Designing a minibinder for cfp10A

A phenylalanine on a loop marks this site on the 9.5 kDa culture filtrate antigen cfp10A, from Pseudomonadota. Nearby strands carry a methionine, a leucine and another phenylalanine, with charged residues around them.

The target sequence is: MPVILVPSSLRRYTAQQAQVTVEGDTVQSVLDSLVDDLPEMRGHLFTANRLRPFVMVFKNGQDIRLLDGLETPVESRDEIRILASIAGG

The starting minibinder, 73 residues long, is: PKEITEKEFKKLISSGSEKDLKKAVKKYSKKSLFKNYMKFMGIDYDEEEDFEVDWNENYGLLLLRSAVKKANQ

In silico complex, binder last:
Amino acid sequence: MPVILVPSSLRRYTAQQAQVTVEGDTVQSVLDSLVDDLPEMRGHLFTANRLRPFVMVFKNGQDIRLLDGLETPVESRDEIRILASIAGG
Amino acid sequence: PKEITEKEFKKLISSGSEKDLKKAVKKYSKKSLFKNYMKFMGIDYDEEEDFEVDWNENYGLLLLRSAVKKANQ
Repeated sequence: MPVILVPSSLRRYTAQQAQVTVEGDTVQSVLDSLVDDLPEMRGHLFTANRLRPFVMVFKNGQDIRLLDGLETPVESRDEIRILASIAGG
Repeated sequence: PKEITEKEFKKLISSGSEKDLKKAVKKYSKKSLFKNYMKFMGIDYDEEEDFEVDWNENYGLLLLRSAVKKANQ
């Protein structure tokens, strides 16, 4: 299960955990699993089922927009870092 | 913090060392670095959205490193 690094602004939803693990084999499925497990995060990451423009996701230090976006493959050894806006929160 | 110009941003990511990137994260405003990054990546976004980033040096450095890698592709 890949490791998700949670931005400090969203750690109130992860019991102050800086990282969590979820199931998924693409960035999209990883993020879906995350918000399914932690529903209060959904509005901070998505709008109309699309990733919010100020939410950035890195796989192993690379912005997924340089890869395949939300369809970027994810393996169990991968590190997924979320940089999220703190607007509204 | 100073606003980085597009010319300065392009120079930074094309020839900047890791040390230069670390200095830029401290020198320039978070918003101007983010704006130039999004422009460089060709990503449109609505500047009218209420946006505050819990920016720290690690996040800024991640953005700049990604931009350097794209610039050297």

All structures and binding effects here are computed, not measured.

That loop phenylalanine is the target's F54. At the start, the binder's third helix and the loop after it gather around target F54 and M56, while its fourth helix lies across target F58, R81 and L83. Each candidate mutates the best design so far and is compared with it.

1. May I ask whether S66N, in the fourth helix, is bad news for binding? No, it is predicted to be very good news. The serine hydrogen-bonds to the backbone of target D63. Asparagine keeps that bond, adds one to the backbone of target G61, and settles against target F58, Q62, D63 and L66. Its longer side chain, ending in an amide, probably reaches partners that serine cannot. S66N is carried forward.

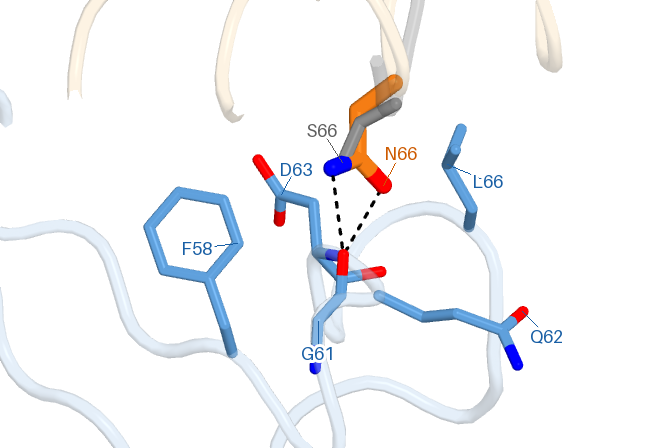
S66N, with the old side chain in gray, the new one in orange, and target F58, G61, Q62, D63 and L66 in blue. Each close-up shows one of several predicted models, with close polar atoms joined by dashes; the text goes by what most predictions agree on, which may be fewer bonds.

2. Might you tell me if Y37F and Y45F together make a weaker binder? Yes, a far weaker one in the prediction. In the third helix, residue 37 still meets target M56 but loses its hydrogen bond to target D63. Loop residue 45 leaves target P53 and F54 and only grazes L83. The whole binder sits differently, and this pair alone cannot tell us which missing hydroxyl matters. The candidate is dropped.

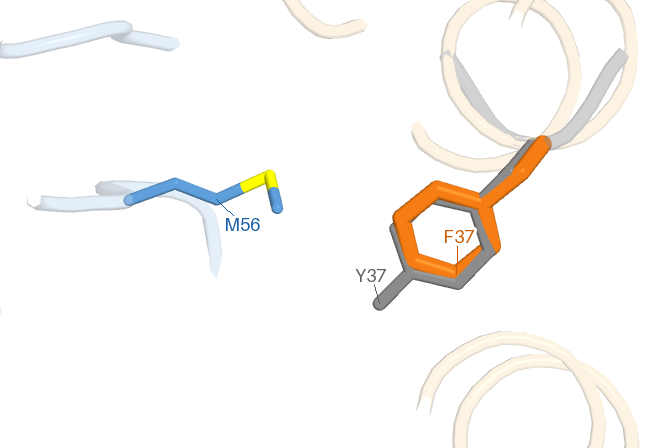
Y37F beside target M56, with the old binder laid onto the new pose.

3. Does the candidate with Y45F and Y59E outperform the best design so far? Yes, it is predicted to bind better, and both mutations stay. F45 rests against target P53 and F54 as the tyrosine did. In the fourth helix, Y59 leaned on target R81 and L83, whereas E59 forms a salt bridge with R81 and still touches L83. The charge pair is the likely benefit, though it is not tested alone. Since Y45F is tolerated here, suspicion for the previous loss shifts toward Y37F.

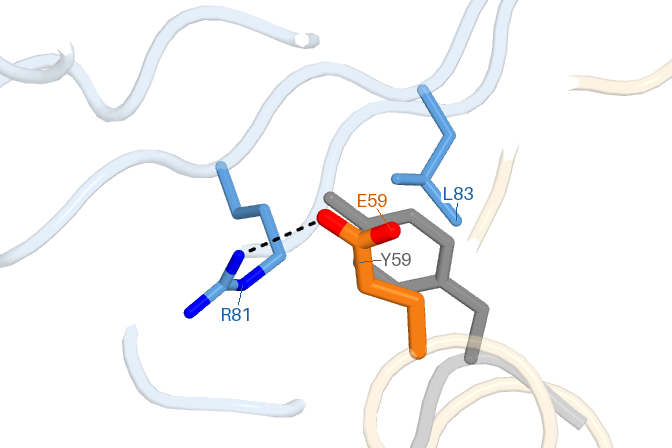
Y59E with target R81 and L83.

4. Do K2P and W55F weaken the interaction? No, the modelled interaction tightens, and both are kept. Neither loop position has a steady contact with the target before or after. Elsewhere, binder L63 picks up target L83, and binder D54 lets go of target I86. The contacts do not explain the gain, which may come from a change in how the loops sit.

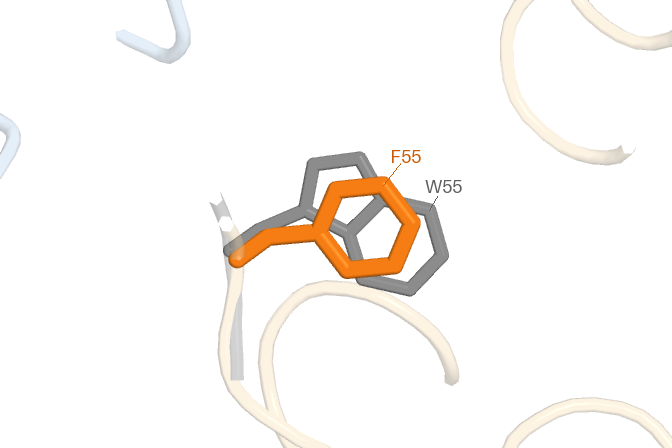
W55F, with no target residue close enough to be drawn.

5. Can you determine whether binding rises after M38L and E52K? No, predicted binding falls, and the pair is set aside. Leucine at 38, in the third helix, meets target F54 and M56 as methionine did, and loop residue 52 keeps its backbone hydrogen bond with target I86. Binder M41 loses touch with target D63. Either the new shape or the reversed charge could be responsible.

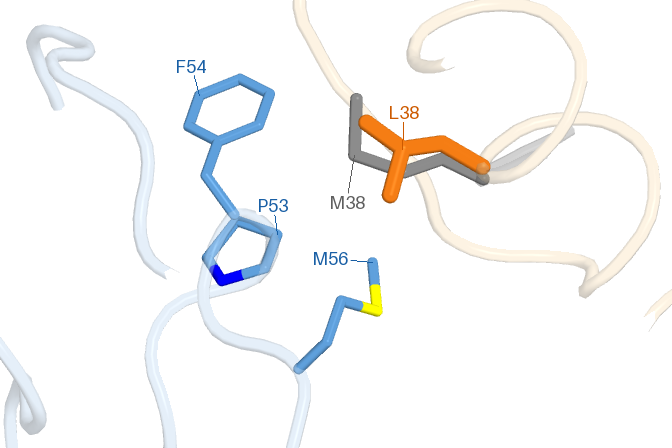
M38L with target P53, F54 and M56.

6. Would you say that I43V with F51V raises, lowers or preserves binding? It preserves predicted binding. Both loop residues shrink: 43 gives up target M56 but holds P53 and R65, while 51 gives up target S85 but holds F54. Binder M41 gains target R65. The lost contacts seem dispensable, but with no gain the design stays as it is.

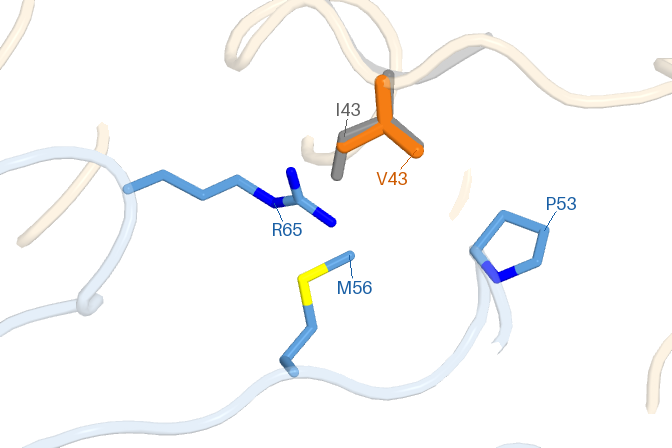
I43V with target P53, M56 and R65.

7. If you don't mind my asking, is G60A bad news for binding? No, the prediction is neither good nor bad. Alanine usually suits a helix better than glycine, but neither makes a lasting target contact from this spot in the fourth helix. Small shifts elsewhere, such as binder F55 reaching target L83, bring no net benefit. Glycine stays.

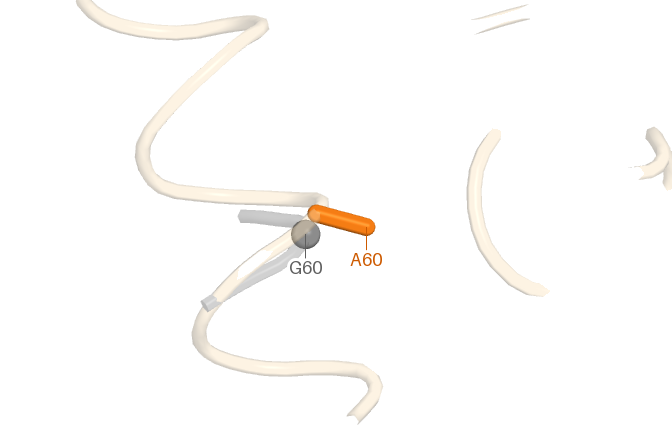
G60A, with no target residue near enough to be shown.

8. I wonder, do F34W and Y37M make this a weaker binder? Yes, it is predicted to be weaker. In the third helix, tryptophan keeps the phenylalanine's hold on target F54 and M56 and extends to L83 and A84. Methionine at 37 stays on target M56 but lacks the hydrogen bond to D63, and binder M38 and I43 slip off M56. Both candidates that remove the Y37 hydroxyl fare worse, suggesting that its bond matters, although neither isolates it. These mutations are discarded.

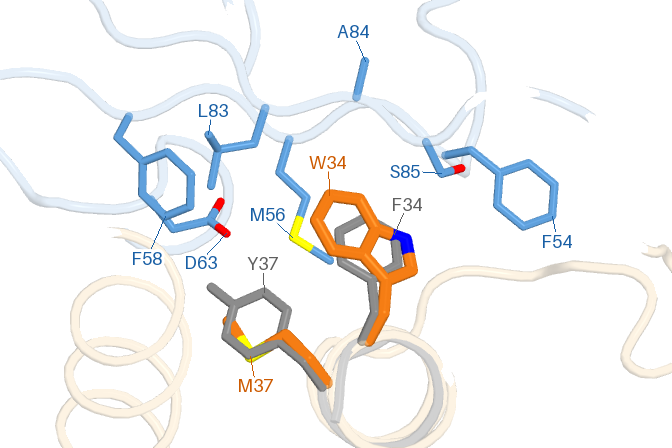
F34W and Y37M with target F54, M56, D63, L83 and A84 among the residues drawn.

9. Does the candidate with F34M and F51V outperform the best design so far? No, they are predicted to bind alike, so nothing changes. M34 covers target F54 and M56, and V51 this time reaches both target F54 and S85, matching the rings they replace. Hydrophobic side chains without a ring appear to be enough at these positions.

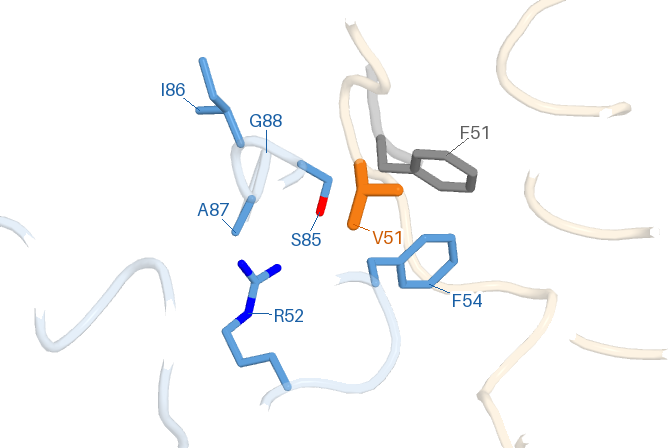
F51V with target R52, F54 and S85 through G88.

10. Do D44H and E52M weaken the interaction? No, the computed interaction is essentially unaffected, and neither is adopted. Loop residue 44 only brushes target P53 in either form. Residue 52 bonds to target I86 from backbone to backbone, which methionine can do as readily as glutamate.

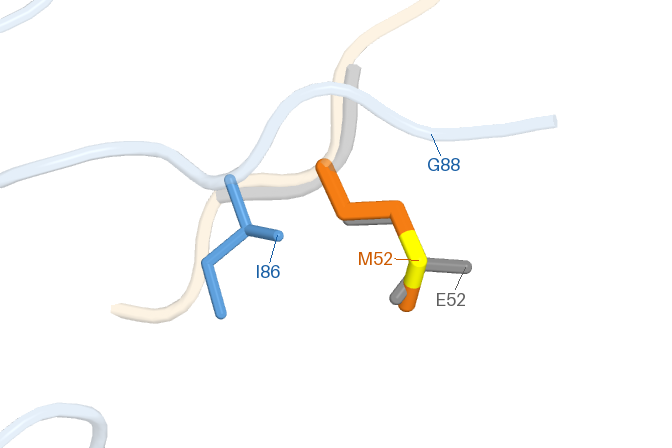
E52M with target I86 and G88.

11. Does binding rise after M38L and F51V? No, it is predicted to fall, and both are left behind. L38 still lies against target F54 and M56, while V51 keeps target F54 and loses S85. F51V has been tolerated in other pairings, so M38L is the likelier cause.

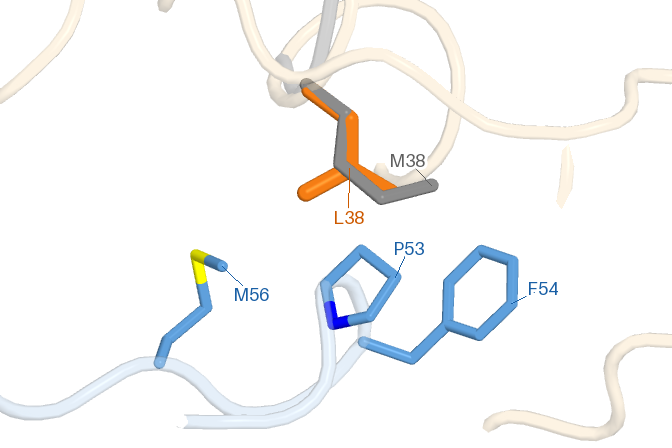
M38L beside target P53, F54 and M56.

12. Does M38L alone raise, lower or preserve binding? It lowers predicted binding, so methionine stays. Residue 38 touches target F54 and M56 either way, though binder M41 again parts from target D63. The contacts say little about why, but a flexible, unbranched methionine plausibly fits this surface better than a branched leucine. This mutation could account for the losses in candidates 5 and 11.

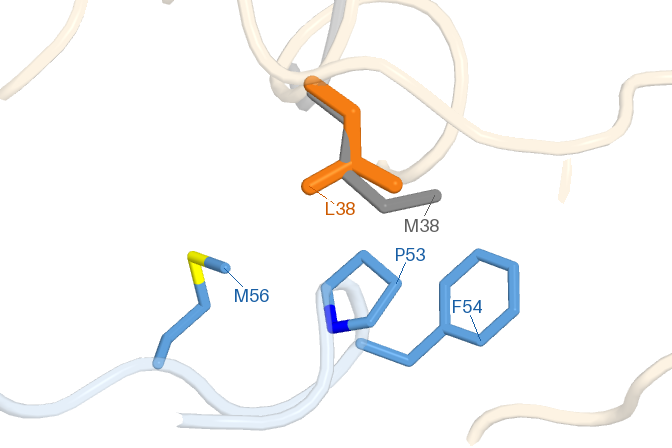
M38L, shown with target P53, F54 and M56.

13. May I ask whether F34W with L63Y is bad news for binding? No, it is neither good nor bad in the prediction, and the pair is not kept. In the fourth helix, L63 touched only target L83, while tyrosine adds target M56 and F58 and a hydrogen bond to S85. W34 stays on target F54 but trades M56 for I86. Meanwhile binder Y37 loses target M56, and binder M38 loses target F54. The larger rings may displace about as much as they add.

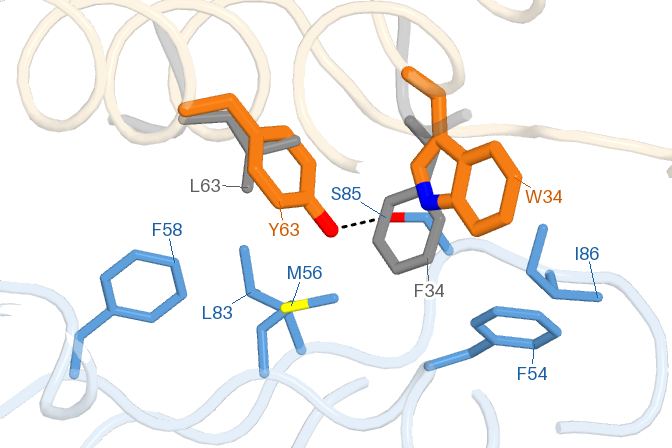
L63Y and F34W with target F54, M56, F58, L83, S85 and I86.

14. Could you tell me if I4M makes a weaker binder? Not weaker, just equivalent as modelled. This loop position near the binder's N-terminus has no steady target partner with either side chain. Binder M41 gains target R65 to no evident effect, and isoleucine remains.

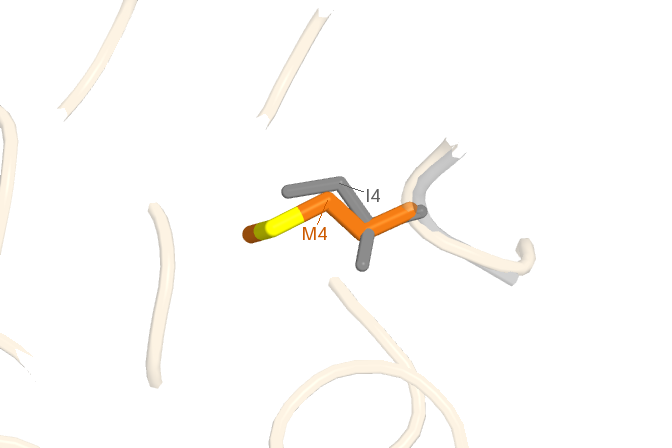
I4M, with no target residue close enough to appear.

15. Does the F34D candidate outperform the best design so far? No, it is predicted to underperform, and it is rejected. Aspartate finds a hydrogen bond to target S85 but abandons F54 and M56, and binder M38 and I43 also lose target M56. A short, charged side chain is probably a poor cover for this hydrophobic patch, where methionine is tolerated.

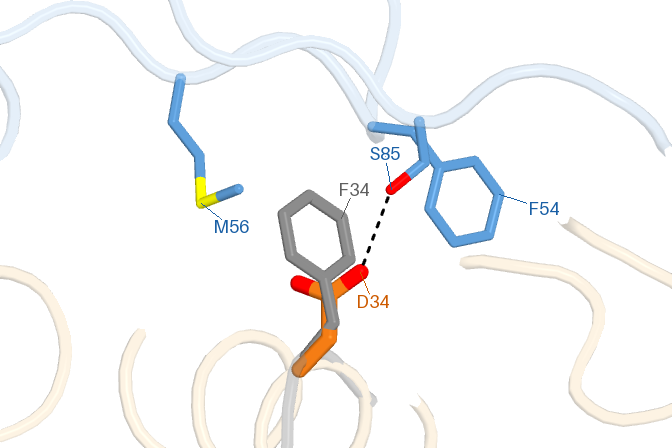
F34D with target F54, M56 and S85.

16. Do I43V and K69I weaken the interaction? No, the predicted interaction is much the same. Valine again retains target P53 and R65 while losing M56. In the fourth helix, K69 only skimmed target G61, Q62 and L66, and isoleucine sits more firmly on L66. The exchange brings no net advantage and is not carried forward.

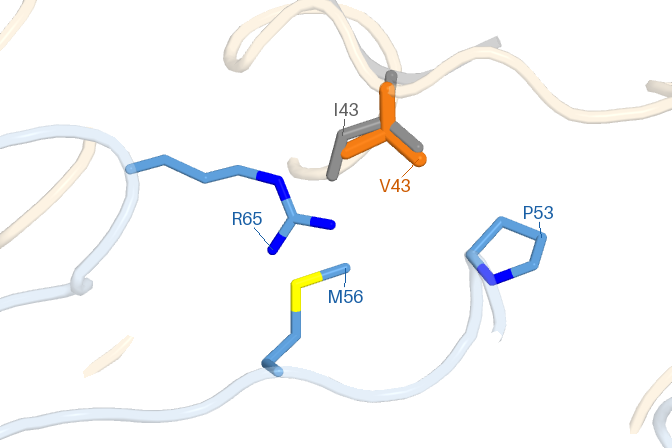
I43V beside target P53, M56 and R65.

17. Can you work out whether binding rises after E52R and E59Y? No, computed binding falls, and both glutamates stay. Arginine at 52 preserves the backbone bond with target I86. Tyrosine at 59 lies against target R81 and L83 but replaces the salt bridge to R81 with a hydrogen bond, and binder L63 loses target L83. Together with candidate 3, this suggests that R81 prefers a negative partner, though the positive charge at 52 may also contribute.

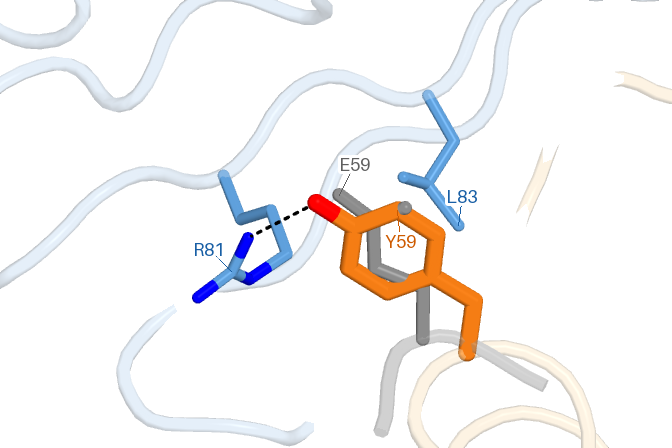
E59Y with target R81 and L83.

18. Would you expect E52T to raise, lower or preserve binding? It preserves it in the prediction. Threonine makes the same main-chain hydrogen bond with target I86, which suggests that the glutamate side chain is not needed here. The design is left unchanged.

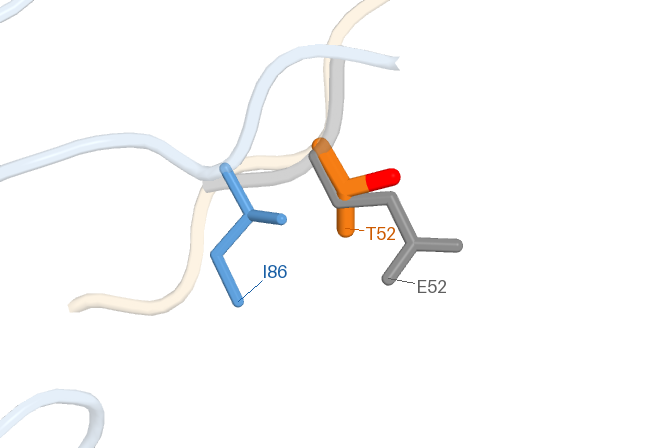
E52T with target I86.

The best design overall is candidate 4, which carries K2P, Y45F, W55F, Y59E and S66N. It is predicted to bind far better than the start, and its interface is modelled with confidence.

Its sequence is: PPEITEKEFKKLISSGSEKDLKKAVKKYSKKSLFKNYMKFMGIDFDEEEDFEVDFNENEGLLLLRNAVKKANQ

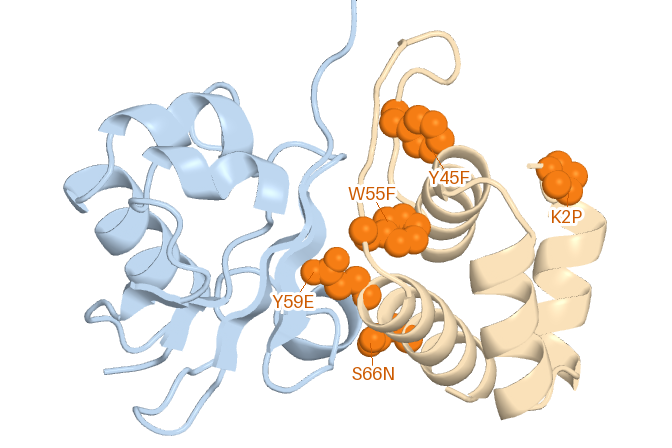
The final complex, with the target in pale blue, the binder in pale orange and the side chains that differ from the start as orange spheres.

What, then, does this target want from a binder? The predictions most clearly favor asparagine at 66, bonding to the backbone of target G61 and D63. On the evidence of paired mutations, they also favor tyrosine at 37 for its bond to target D63, and glutamate at 59 opposite target R81. Proline at 2 and phenylalanine at 55 are favored as a pair, without steady target contacts.

Over target F54 and M56, the predictions favor a hydrophobic cover of suitable shape: phenylalanine or methionine at 34 and methionine at 38, with the ring at 45 alongside. Binder positions 43 and 51 tolerate valine, and 52, which holds target I86 through its backbone, accepts methionine or threonine. The predictions argue against aspartate at 34 and leucine at 38 and, less certainly, against removing the hydroxyl at 37 or the negative charge at 59. A positive charge at 52 remains in doubt, since it appears only in losing pairs.